Target, Protein C10 from Neoptera: MTGLPIFTPEIAKAVLTDILTALNTPENTQKLTEAKENSGNEMLKMMQFVFPIVVQIEMDVIKNYGFSESREGTVQFVKLLRTLEREDPEVAQLHSQVRSYFLPPVLNSHINCSTEASL
Binder, a 70-residue minibinder, as it stands at the start: MSEAAYLQLVQNAEDFFDIPVLNKREGRALRRALRKLRRQVRRSGLSGREKRRILRATRRVLRMVDDYLN

A model of the two together, with the target as the first chain:
Amino acid sequence: MTGLPIFTPEIAKAVLTDILTALNTPENTQKLTEAKENSGNEMLKMMQFVFPIVVQIEMDVIKNYGFSESREGTVQFVKLLRTLEREDPEVAQLHSQVRSYFLPPVLNSHINCSTEASL
Amino acid sequence: MSEAAYLQLVQNAEDFFDIPVLNKREGRALRRALRKLRRQVRRSGLSGREKRRILRATRRVLRMVDDYLN
Repeated sequence: MTGLPIFTPEIAKAVLTDILTALNTPENTQKLTEAKENSGNEMLKMMQFVFPIVVQIEMDVIKNYGFSESREGTVQFVKLLRTLEREDPEVAQLHSQVRSYFLPPVLNSHINCSTEASL
Repeated sequence: MSEAAYLQLVQNAEDFFDIPVLNKREGRALRRALRKLRRQVRRSGLSGREKRRILRATRRVLRMVDDYLN
């Protein structure tokens, strides 16, 4: 029998805010900028260089909220977010901001993106 | 690019399919990226054996993505 943590929209927003805070530290910003330069906004390269950095930051944060620090715990966390974002626009907005770190700009279409188009 | 590098890229693609719980639009983008990867492998200077191994691995991930998209 497995128990899932109680995951309210309020908790989801707190977790996502913590993830965004961690992504925006000078150290992580430097890492992510370098990885994005190596990627050239190519999806396969972003999956290779950028995505693992973001996943590790997510794992580091979600462990403090009762999720395992693992691939399985991260999948569980994201599945809960996907459910909540359908019913809570603030969860959706925060989750979109996190996802924009590892998705190519074309997948983040019309969302207030002013970054220079590449390719 | 070496066989090992290609196989790591295929593994990264599988993780990217599973971990962030893609929507259909993102899944289609991944499918396009994997098809591009297969073209790169076919045109590479790798041996036939190396190409077959990489193409088989990408086919497995493409099947997972196609099953999701259908």

Everything here, structures and outcomes alike, is computed; nothing was measured in an assay, so whether any of these designs really binds is unknown.

The site on the target is mostly helical. Its middle is greasy: Met43, Leu44, Met47 and Phe51 lie along one stretch, with Phe102, Leu103 and Leu107 contributed by another. Charged residues are scattered around them, including Glu42, Glu58, Arg71, Arg82 and Arg99. The binder meets this surface with its first two helices and the loop between them. In the starting model, binder Phe16 and Ile19 pack into the greasy middle, while binder Asp18, Glu26 and Lys36 form salt bridges with charged target residues.

Each step below tries one or more mutations on the incumbent, the best design so far. A mutation is carried forward only if the model ranks the new design above the incumbent.

## Step 1: D18K

Q: Near the end of helix 1, what happens when Asp18 becomes a lysine, reversing its charge?

A: Computed binding goes up, a plain gain, and D18K is carried forward. The contacts at the position itself would not suggest this. Asp18 forms a salt bridge with the target's Arg71, whereas Lys18 only grazes the target's Val78. Elsewhere, binder Leu9 now reaches the target's Met47, and the side chain of binder Asn12 hydrogen-bonds to that residue's backbone. Against that, binder Ile19 loses its packing on the target's Phe51 and Val75. These shifts run in both directions, so the contacts leave the gain largely unexplained.

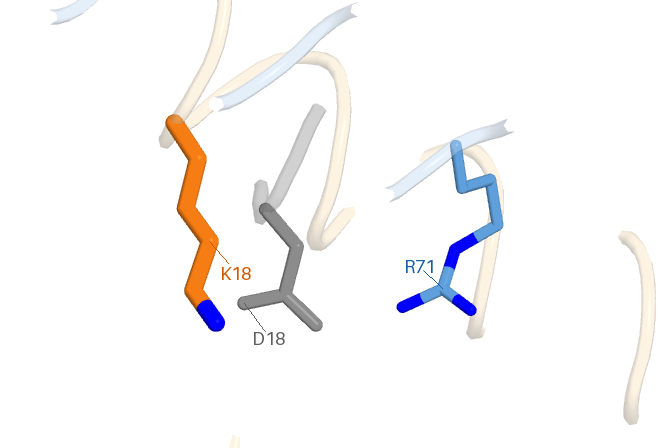
D18K at the end of helix 1, with the old side chain in gray, the new one in orange and the target's Arg71 in blue. Here and below, any dashes link polar atoms that lie close in one sampled model; the description keeps to bonds found in a majority of the models.

## Step 2: L30H + Y68F

Q: What do two mutations do together, one in helix 2 (Leu30 to histidine) and one in helix 3 (Tyr68 to phenylalanine)?

A: The model predicts a large gain, and both mutations join the incumbent. Leu30 packs on the target's Met47; His30 packs on both Met43 and Met47. Position 68 has no steady contact with the target before or after, so any effect it has would have to be indirect. An aromatic, polar ring may suit the methionine pair better than a plain greasy chain, but this step alone cannot divide the credit between the two mutations.

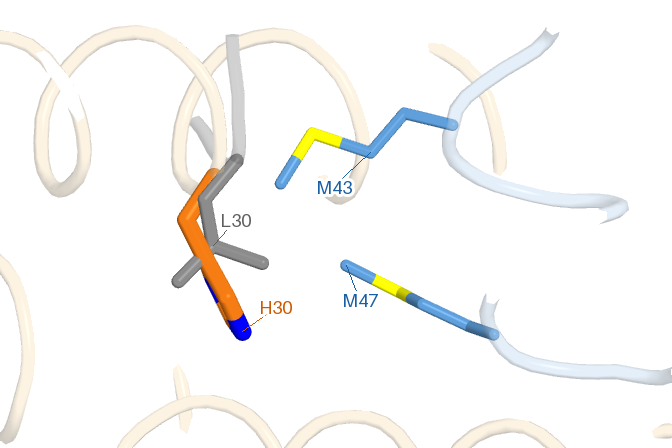
L30H in helix 2, beside the target's Met43 and Met47.

## Step 3: A33M

Q: Helix 2 also places the small Ala33 against the target. What if it becomes the much larger methionine?

A: The design is far less likely to bind, by the model, and the incumbent stays. Ala33 packs on the target's Met43 and Leu44. Met33 keeps both and adds Met47, yet binder His30 loses its own packing on Met47. The likeliest reading is that the space here is tight, and that a bulky side chain gains contact at its neighbor's expense.

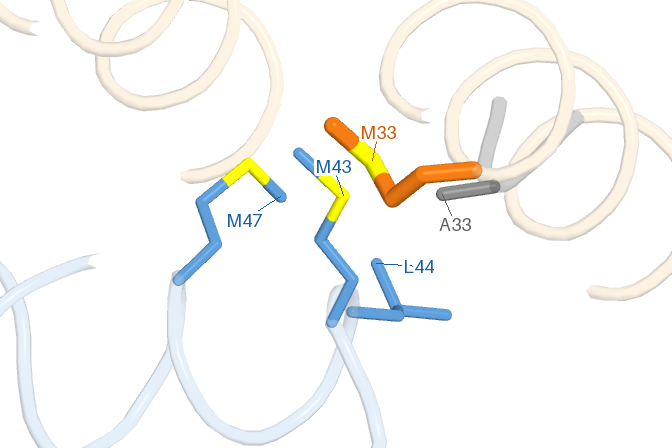
A33M in helix 2, with the target's Met43, Leu44 and Met47.

## Step 4: H30L

Q: What does putting leucine back at position 30 do, with Phe68 left in place?

A: A large predicted loss follows, so His30 is kept. This separates the pair from step 2: with Phe68 present, histidine at position 30 is strongly favored over leucine. Both side chains pack on the target's Met43 and Met47, so greasy contact alone does not account for the difference; the polarity of histidine may matter. With Leu30, binder Phe16 also loses Met47, and binder Leu22 loses the target's Arg82 and Arg99.

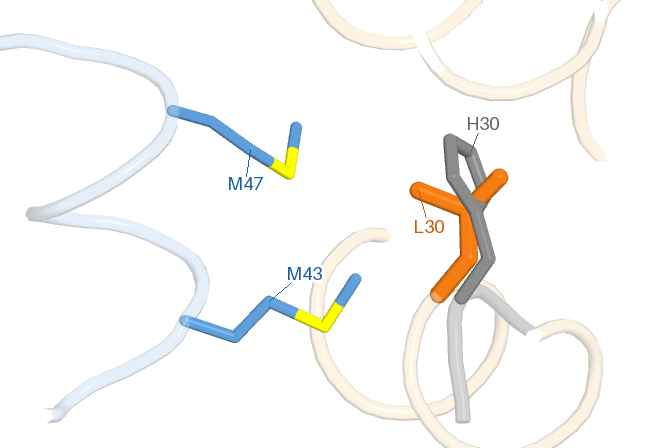
H30L in helix 2, with the target's Met43 and Met47.

## Step 5: E26R

Q: Glu26 sits near the start of helix 2. How does the design fare if its negative charge becomes a positive one?

A: Computed binding goes down by a large margin, and the mutation is dropped. Glu26 holds a salt bridge with the target's Arg99. Arg26 cannot, since both side chains are positive. It finds other partners, packing on the target's Leu103 and Val106 and hydrogen-bonding through its side chain to the backbone of Pro104. These do not appear to compensate. The backbone hydrogen bond from binder Pro20 to Arg99 disappears too.

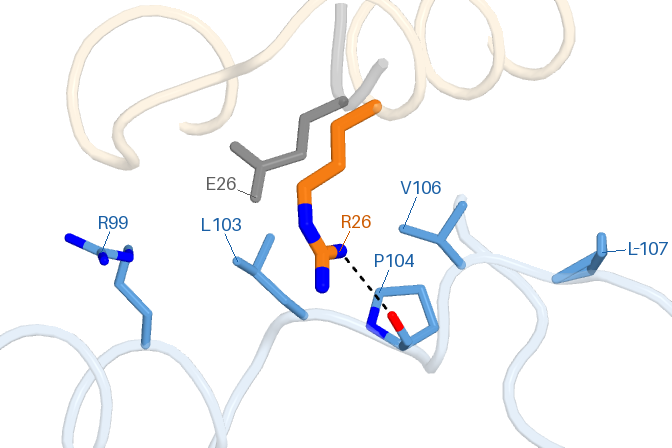
E26R in helix 2, with the target's Arg99, Leu103, Pro104, Val106 and Leu107.

## Step 6: A33K

Q: Would position 33 take a long side chain if it carried a charge, as lysine does?

A: By the model this is much less likely to bind, and Ala33 remains. Lys33 still packs on the target's Met43 and Leu44, just as alanine does. Around it, binder Ala29 loses the target's Leu107, and binder Leu22 loses Arg82 and Arg99. Greasy Met33 and charged Lys33 both fare badly, so size is a more likely common cause than charge.

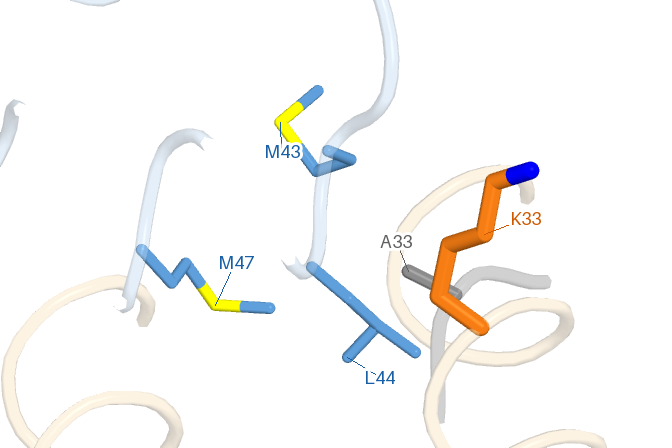
A33K in helix 2, with the target's Met43, Leu44 and Met47.

## Step 7: L37V

Q: One turn further along helix 2, what does trimming Leu37 to valine do?

A: It brings a large predicted loss; the incumbent is unchanged. Both side chains pack on the target's Leu44, but valine is smaller and probably fills the space less well. Other contacts shift as well: binder Leu9 loses the target's Met47 and binder Asn12 loses Phe51, while binder Ile19 picks up Val55. The contacts hardly explain why so small a trim should cost so much.

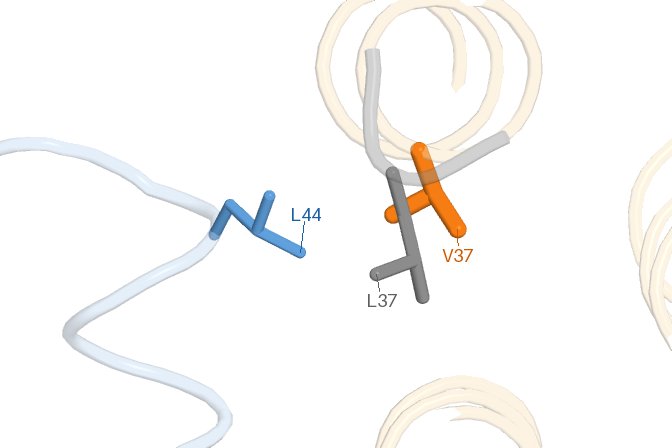
L37V in helix 2, with the target's Leu44.

## Step 8: M1K

Q: At the very first residue, in the loop before helix 1, does lysine do better or worse than methionine?

A: Worse: the model gives a plain loss, and Met1 stays. Either side chain only brushes the target's Gln48, and no other contact changes. Nothing in the modeled interface explains the result.

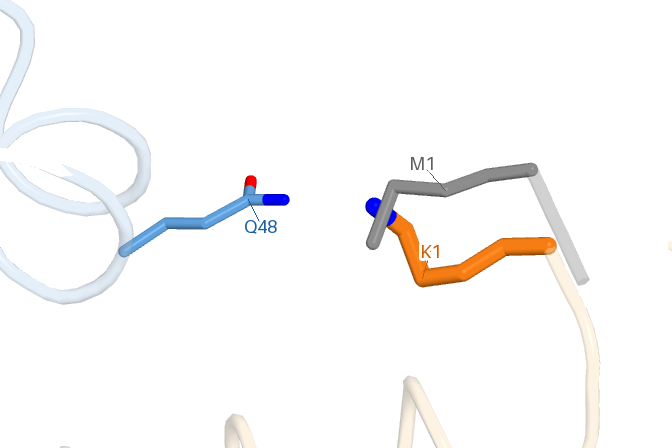
M1K at the start of the binder, near the target's Gln48.

## Step 9: I19K

Q: Ile19 lies in the last turn of helix 1. What if this greasy residue becomes a lysine?

A: Predicted binding falls sharply, and the mutation is not kept. Ile19 packs on the target's Phe51, Thr74, Val75 and Phe102. Lys19 keeps Phe51 and Thr74, trades the other two for Val78, and gains a salt bridge with Glu58. That new charge pair does not seem to repay the cost of placing a charged side chain where a greasy one fits.

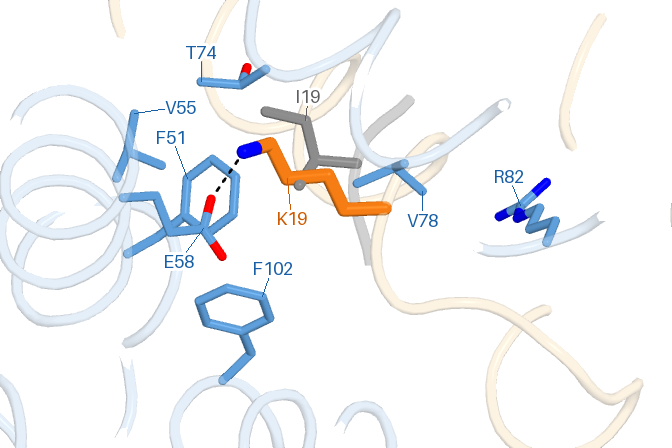
I19K in helix 1, with the target's Phe51, Val55, Glu58, Thr74, Val78, Arg82 and Phe102.

## Step 10: E26T

Q: Back at position 26, what does a small, uncharged threonine do?

A: The design is far less likely to bind, by the model, so Glu26 holds its place. Thr26 packs on the target's Leu103 but has no charge to offer Arg99, and the salt bridge is gone. As with Arg26, binder Pro20 also loses its backbone hydrogen bond to Arg99. Losing the negative charge is the feature both failures share, and it is a reasonable explanation for them.

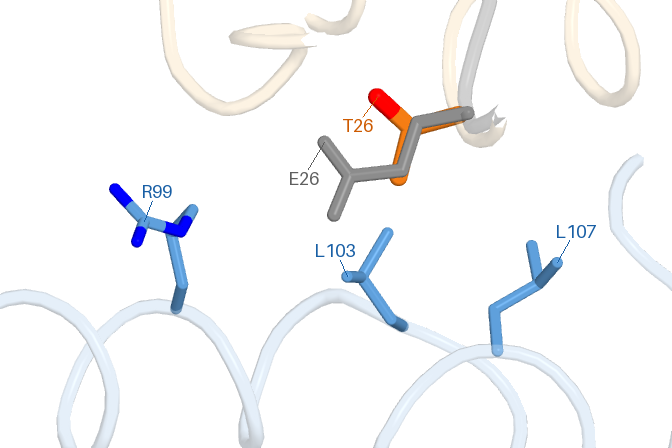
E26T in helix 2, with the target's Arg99, Leu103 and Leu107.

## Step 11: D15Q + R25Q

Q: What if two charged residues, Asp15 in helix 1 and Arg25 at the start of helix 2, both become glutamine?

A: Computed binding goes down, a plain loss, and neither mutation is kept. Gln15 still packs on the target's Phe51 and Arg71 but gives up Asp15's salt bridge with Arg71. Gln25 packs on the target's Leu107, which Arg25 only skims. The lost salt bridge is a plausible cause, though the two mutations were never tried apart.

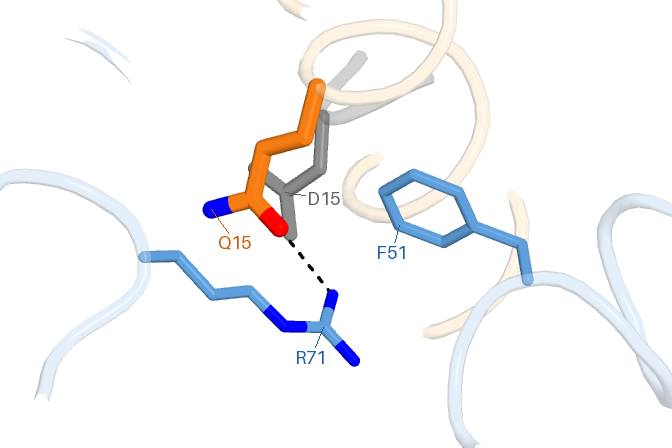
D15Q in helix 1, with the target's Phe51 and Arg71.

## Step 12: L9V + F16Q

Q: In helix 1, how does the design respond when Leu9 is shortened to valine and Phe16 becomes the polar glutamine?

A: With a large predicted loss; the incumbent stands. Val9 keeps the target's Gln48 but drops Met47. Phe16 packs on Met43, Met47, Phe51 and Phe102, while Gln16 keeps only Met47 and Phe51 and adds a side-chain hydrogen bond to the backbone of Phe102. Less greasy contact from both positions probably hurts, but their shares cannot be separated.

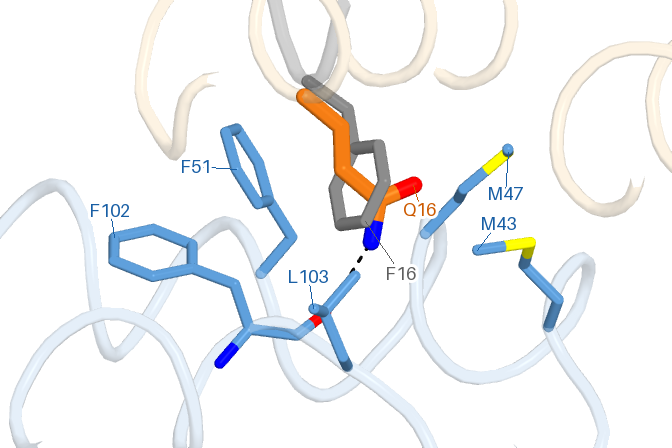
F16Q in helix 1, with the target's Met43, Met47, Phe51, Phe102 and Leu103.

## Step 13: L9F + F16M

Q: What if the same two positions stay greasy, with phenylalanine at 9 and methionine at 16?

A: The model again predicts a large loss, and both are dropped. Yet the contacts look healthy: Phe9 keeps the target's Met47 and Gln48 and adds Leu44, and Met16 touches all four residues that Phe16 does. Binder His30 does lose Met43. That is thin evidence for so large a drop, so the cause stays open, as does which mutation is to blame.

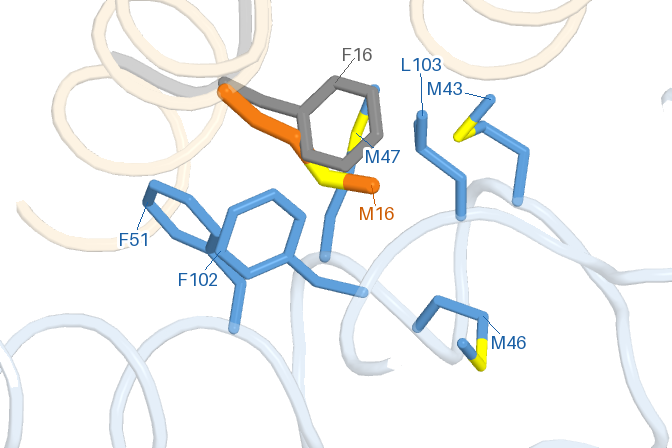
F16M in helix 1, with the target's Met43, Met46, Met47, Phe51, Phe102 and Leu103.

## Step 14: D15I + E26D

Q: Can Asp15 become greasy isoleucine while Glu26 is shortened to aspartate?

A: Not without a large drop in computed binding, and the incumbent is retained. Ile15 packs on the target's Phe51 and Arg71 but cannot form the salt bridge with Arg71. Asp26 keeps the salt bridge with Arg99. The missing charge at 15 may therefore be the larger problem, but with both changed at once this remains a guess.

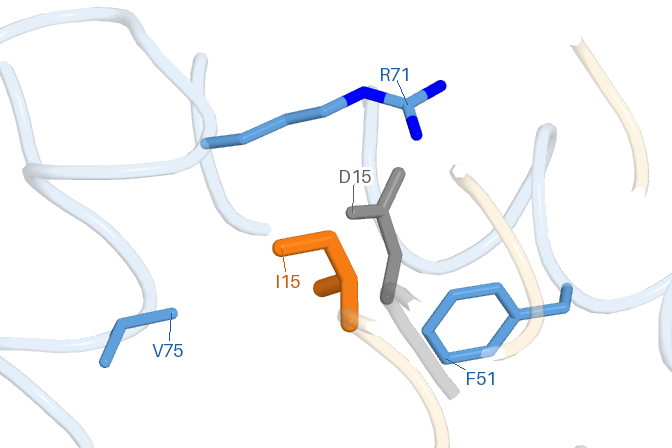
D15I in helix 1, with the target's Phe51, Arg71 and Val75.

## Step 15: P20V

Q: Pro20 closes helix 1. What does valine do in its place?

A: It brings a large predicted gain, and P20V is carried forward. Pro20 packs on the target's Phe102 and makes a backbone hydrogen bond to Arg99. Val20 keeps both and also packs on Phe51 and Leu103. The extra greasy contact is a likely reason, even though binder His30 loses Met43.

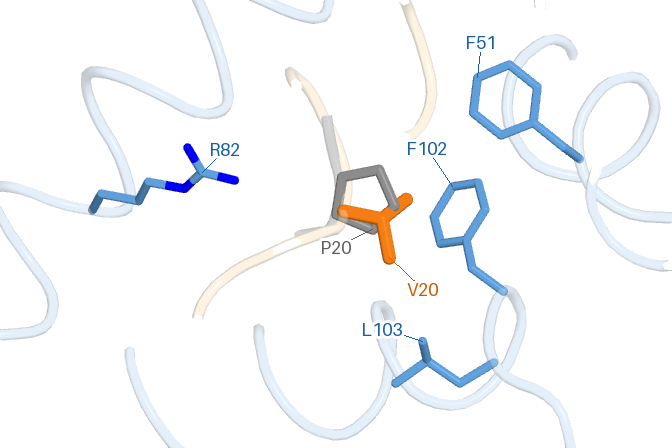
P20V at the end of helix 1, with the target's Phe51, Arg82, Phe102 and Leu103.

## Step 16: L22F

Q: In the loop between the helices, does a larger, aromatic phenylalanine improve on Leu22?

A: Computed binding is about level, so the incumbent stays. Both side chains pack on the target's Arg82 and Arg99, which fits the flat result. Binder Lys18 loses its backbone hydrogen bond to Arg82, with no clear cost.

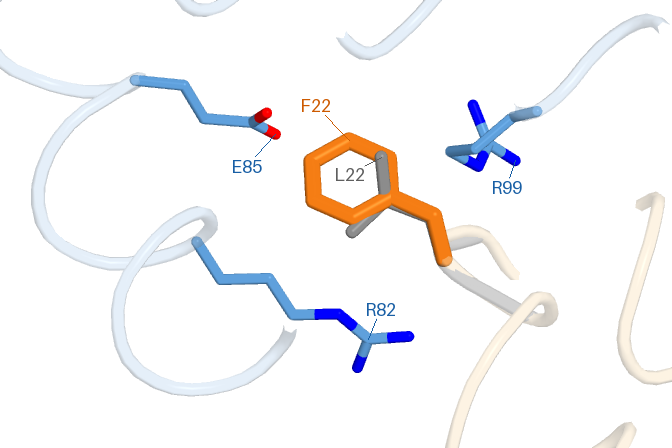
L22F in the loop, with the target's Arg82, Glu85 and Arg99.

## Step 17: F16L

Q: What does position 16 do with leucine, when nothing else is changed?

A: The model sees next to no difference, and Phe16 is kept. Leu16 packs only on the target's Phe51, far less than Phe16 does. Its neighbors may make up for this: binder Ala13 and Ala33 gain Met47, and binder His30 gains Met43, though binder Val20 loses Phe51.

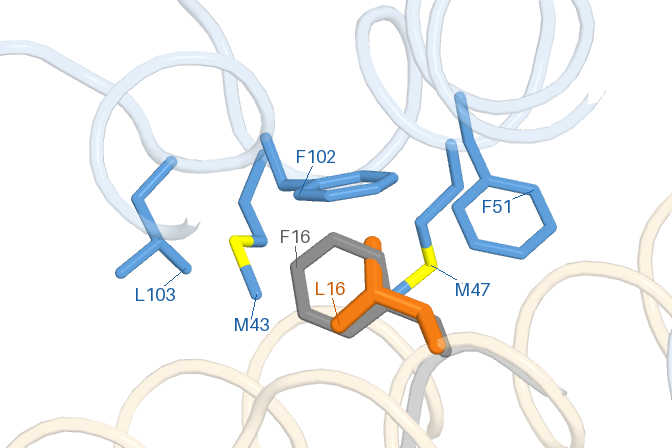
F16L in helix 1, with the target's Met43, Met47, Phe51, Phe102 and Leu103.

## The final design

The best design overall carries D18K, L30H, Y68F and P20V: MSEAAYLQLVQNAEDFFKIVVLNKREGRAHRRALRKLRRQVRRSGLSGREKRRILRATRRVLRMVDDFLN

Its predicted gain over the starting design is large, and the model is confident of how it sits on the target.

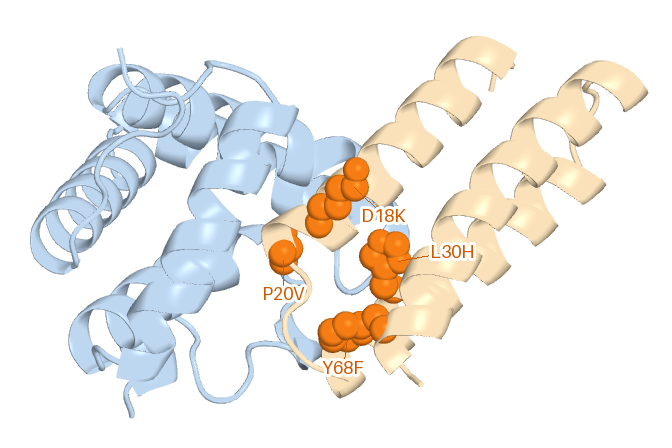
The whole final complex, with the target in pale blue, the binder in pale orange and the side chains that differ from the start as orange spheres.

## What this target wants from a binder

The predictions favor a greasy core ringed by well-placed charges. At the end of helix 1, Ile19 and Val20 cover the target's Phe51 and its surroundings; lysine at 19 is strongly disfavored, and valine at 20 beats proline. Position 16 accepts phenylalanine or leucine about equally. Glutamine and methionine there were tried only alongside changes at Leu9, so neither can be judged alone.

In helix 2, the surface around the target's Met43, Leu44 and Met47 is particular. It favors histidine at 30 over leucine, a small alanine at 33 over methionine or lysine, and a full-length leucine at 37 over valine.

Charge matters most clearly at position 26, where glutamate faces the target's Arg99; arginine and threonine both cost a great deal. Asp15, facing Arg71, looks worth keeping, though it was only ever changed together with another residue. Lys18 is favored over aspartate for reasons the contacts do not show, as is Met1 over lysine. The loop position 22 tolerates leucine or phenylalanine, and the contribution of Phe68 remains unsettled.

What to avoid, then, is bulk at 33, a buried charge at 19 and the loss of negative charge at 26. Added contacts are no guarantee either: Met33 touches more of the target than Ala33 and is still predicted to bind far less well.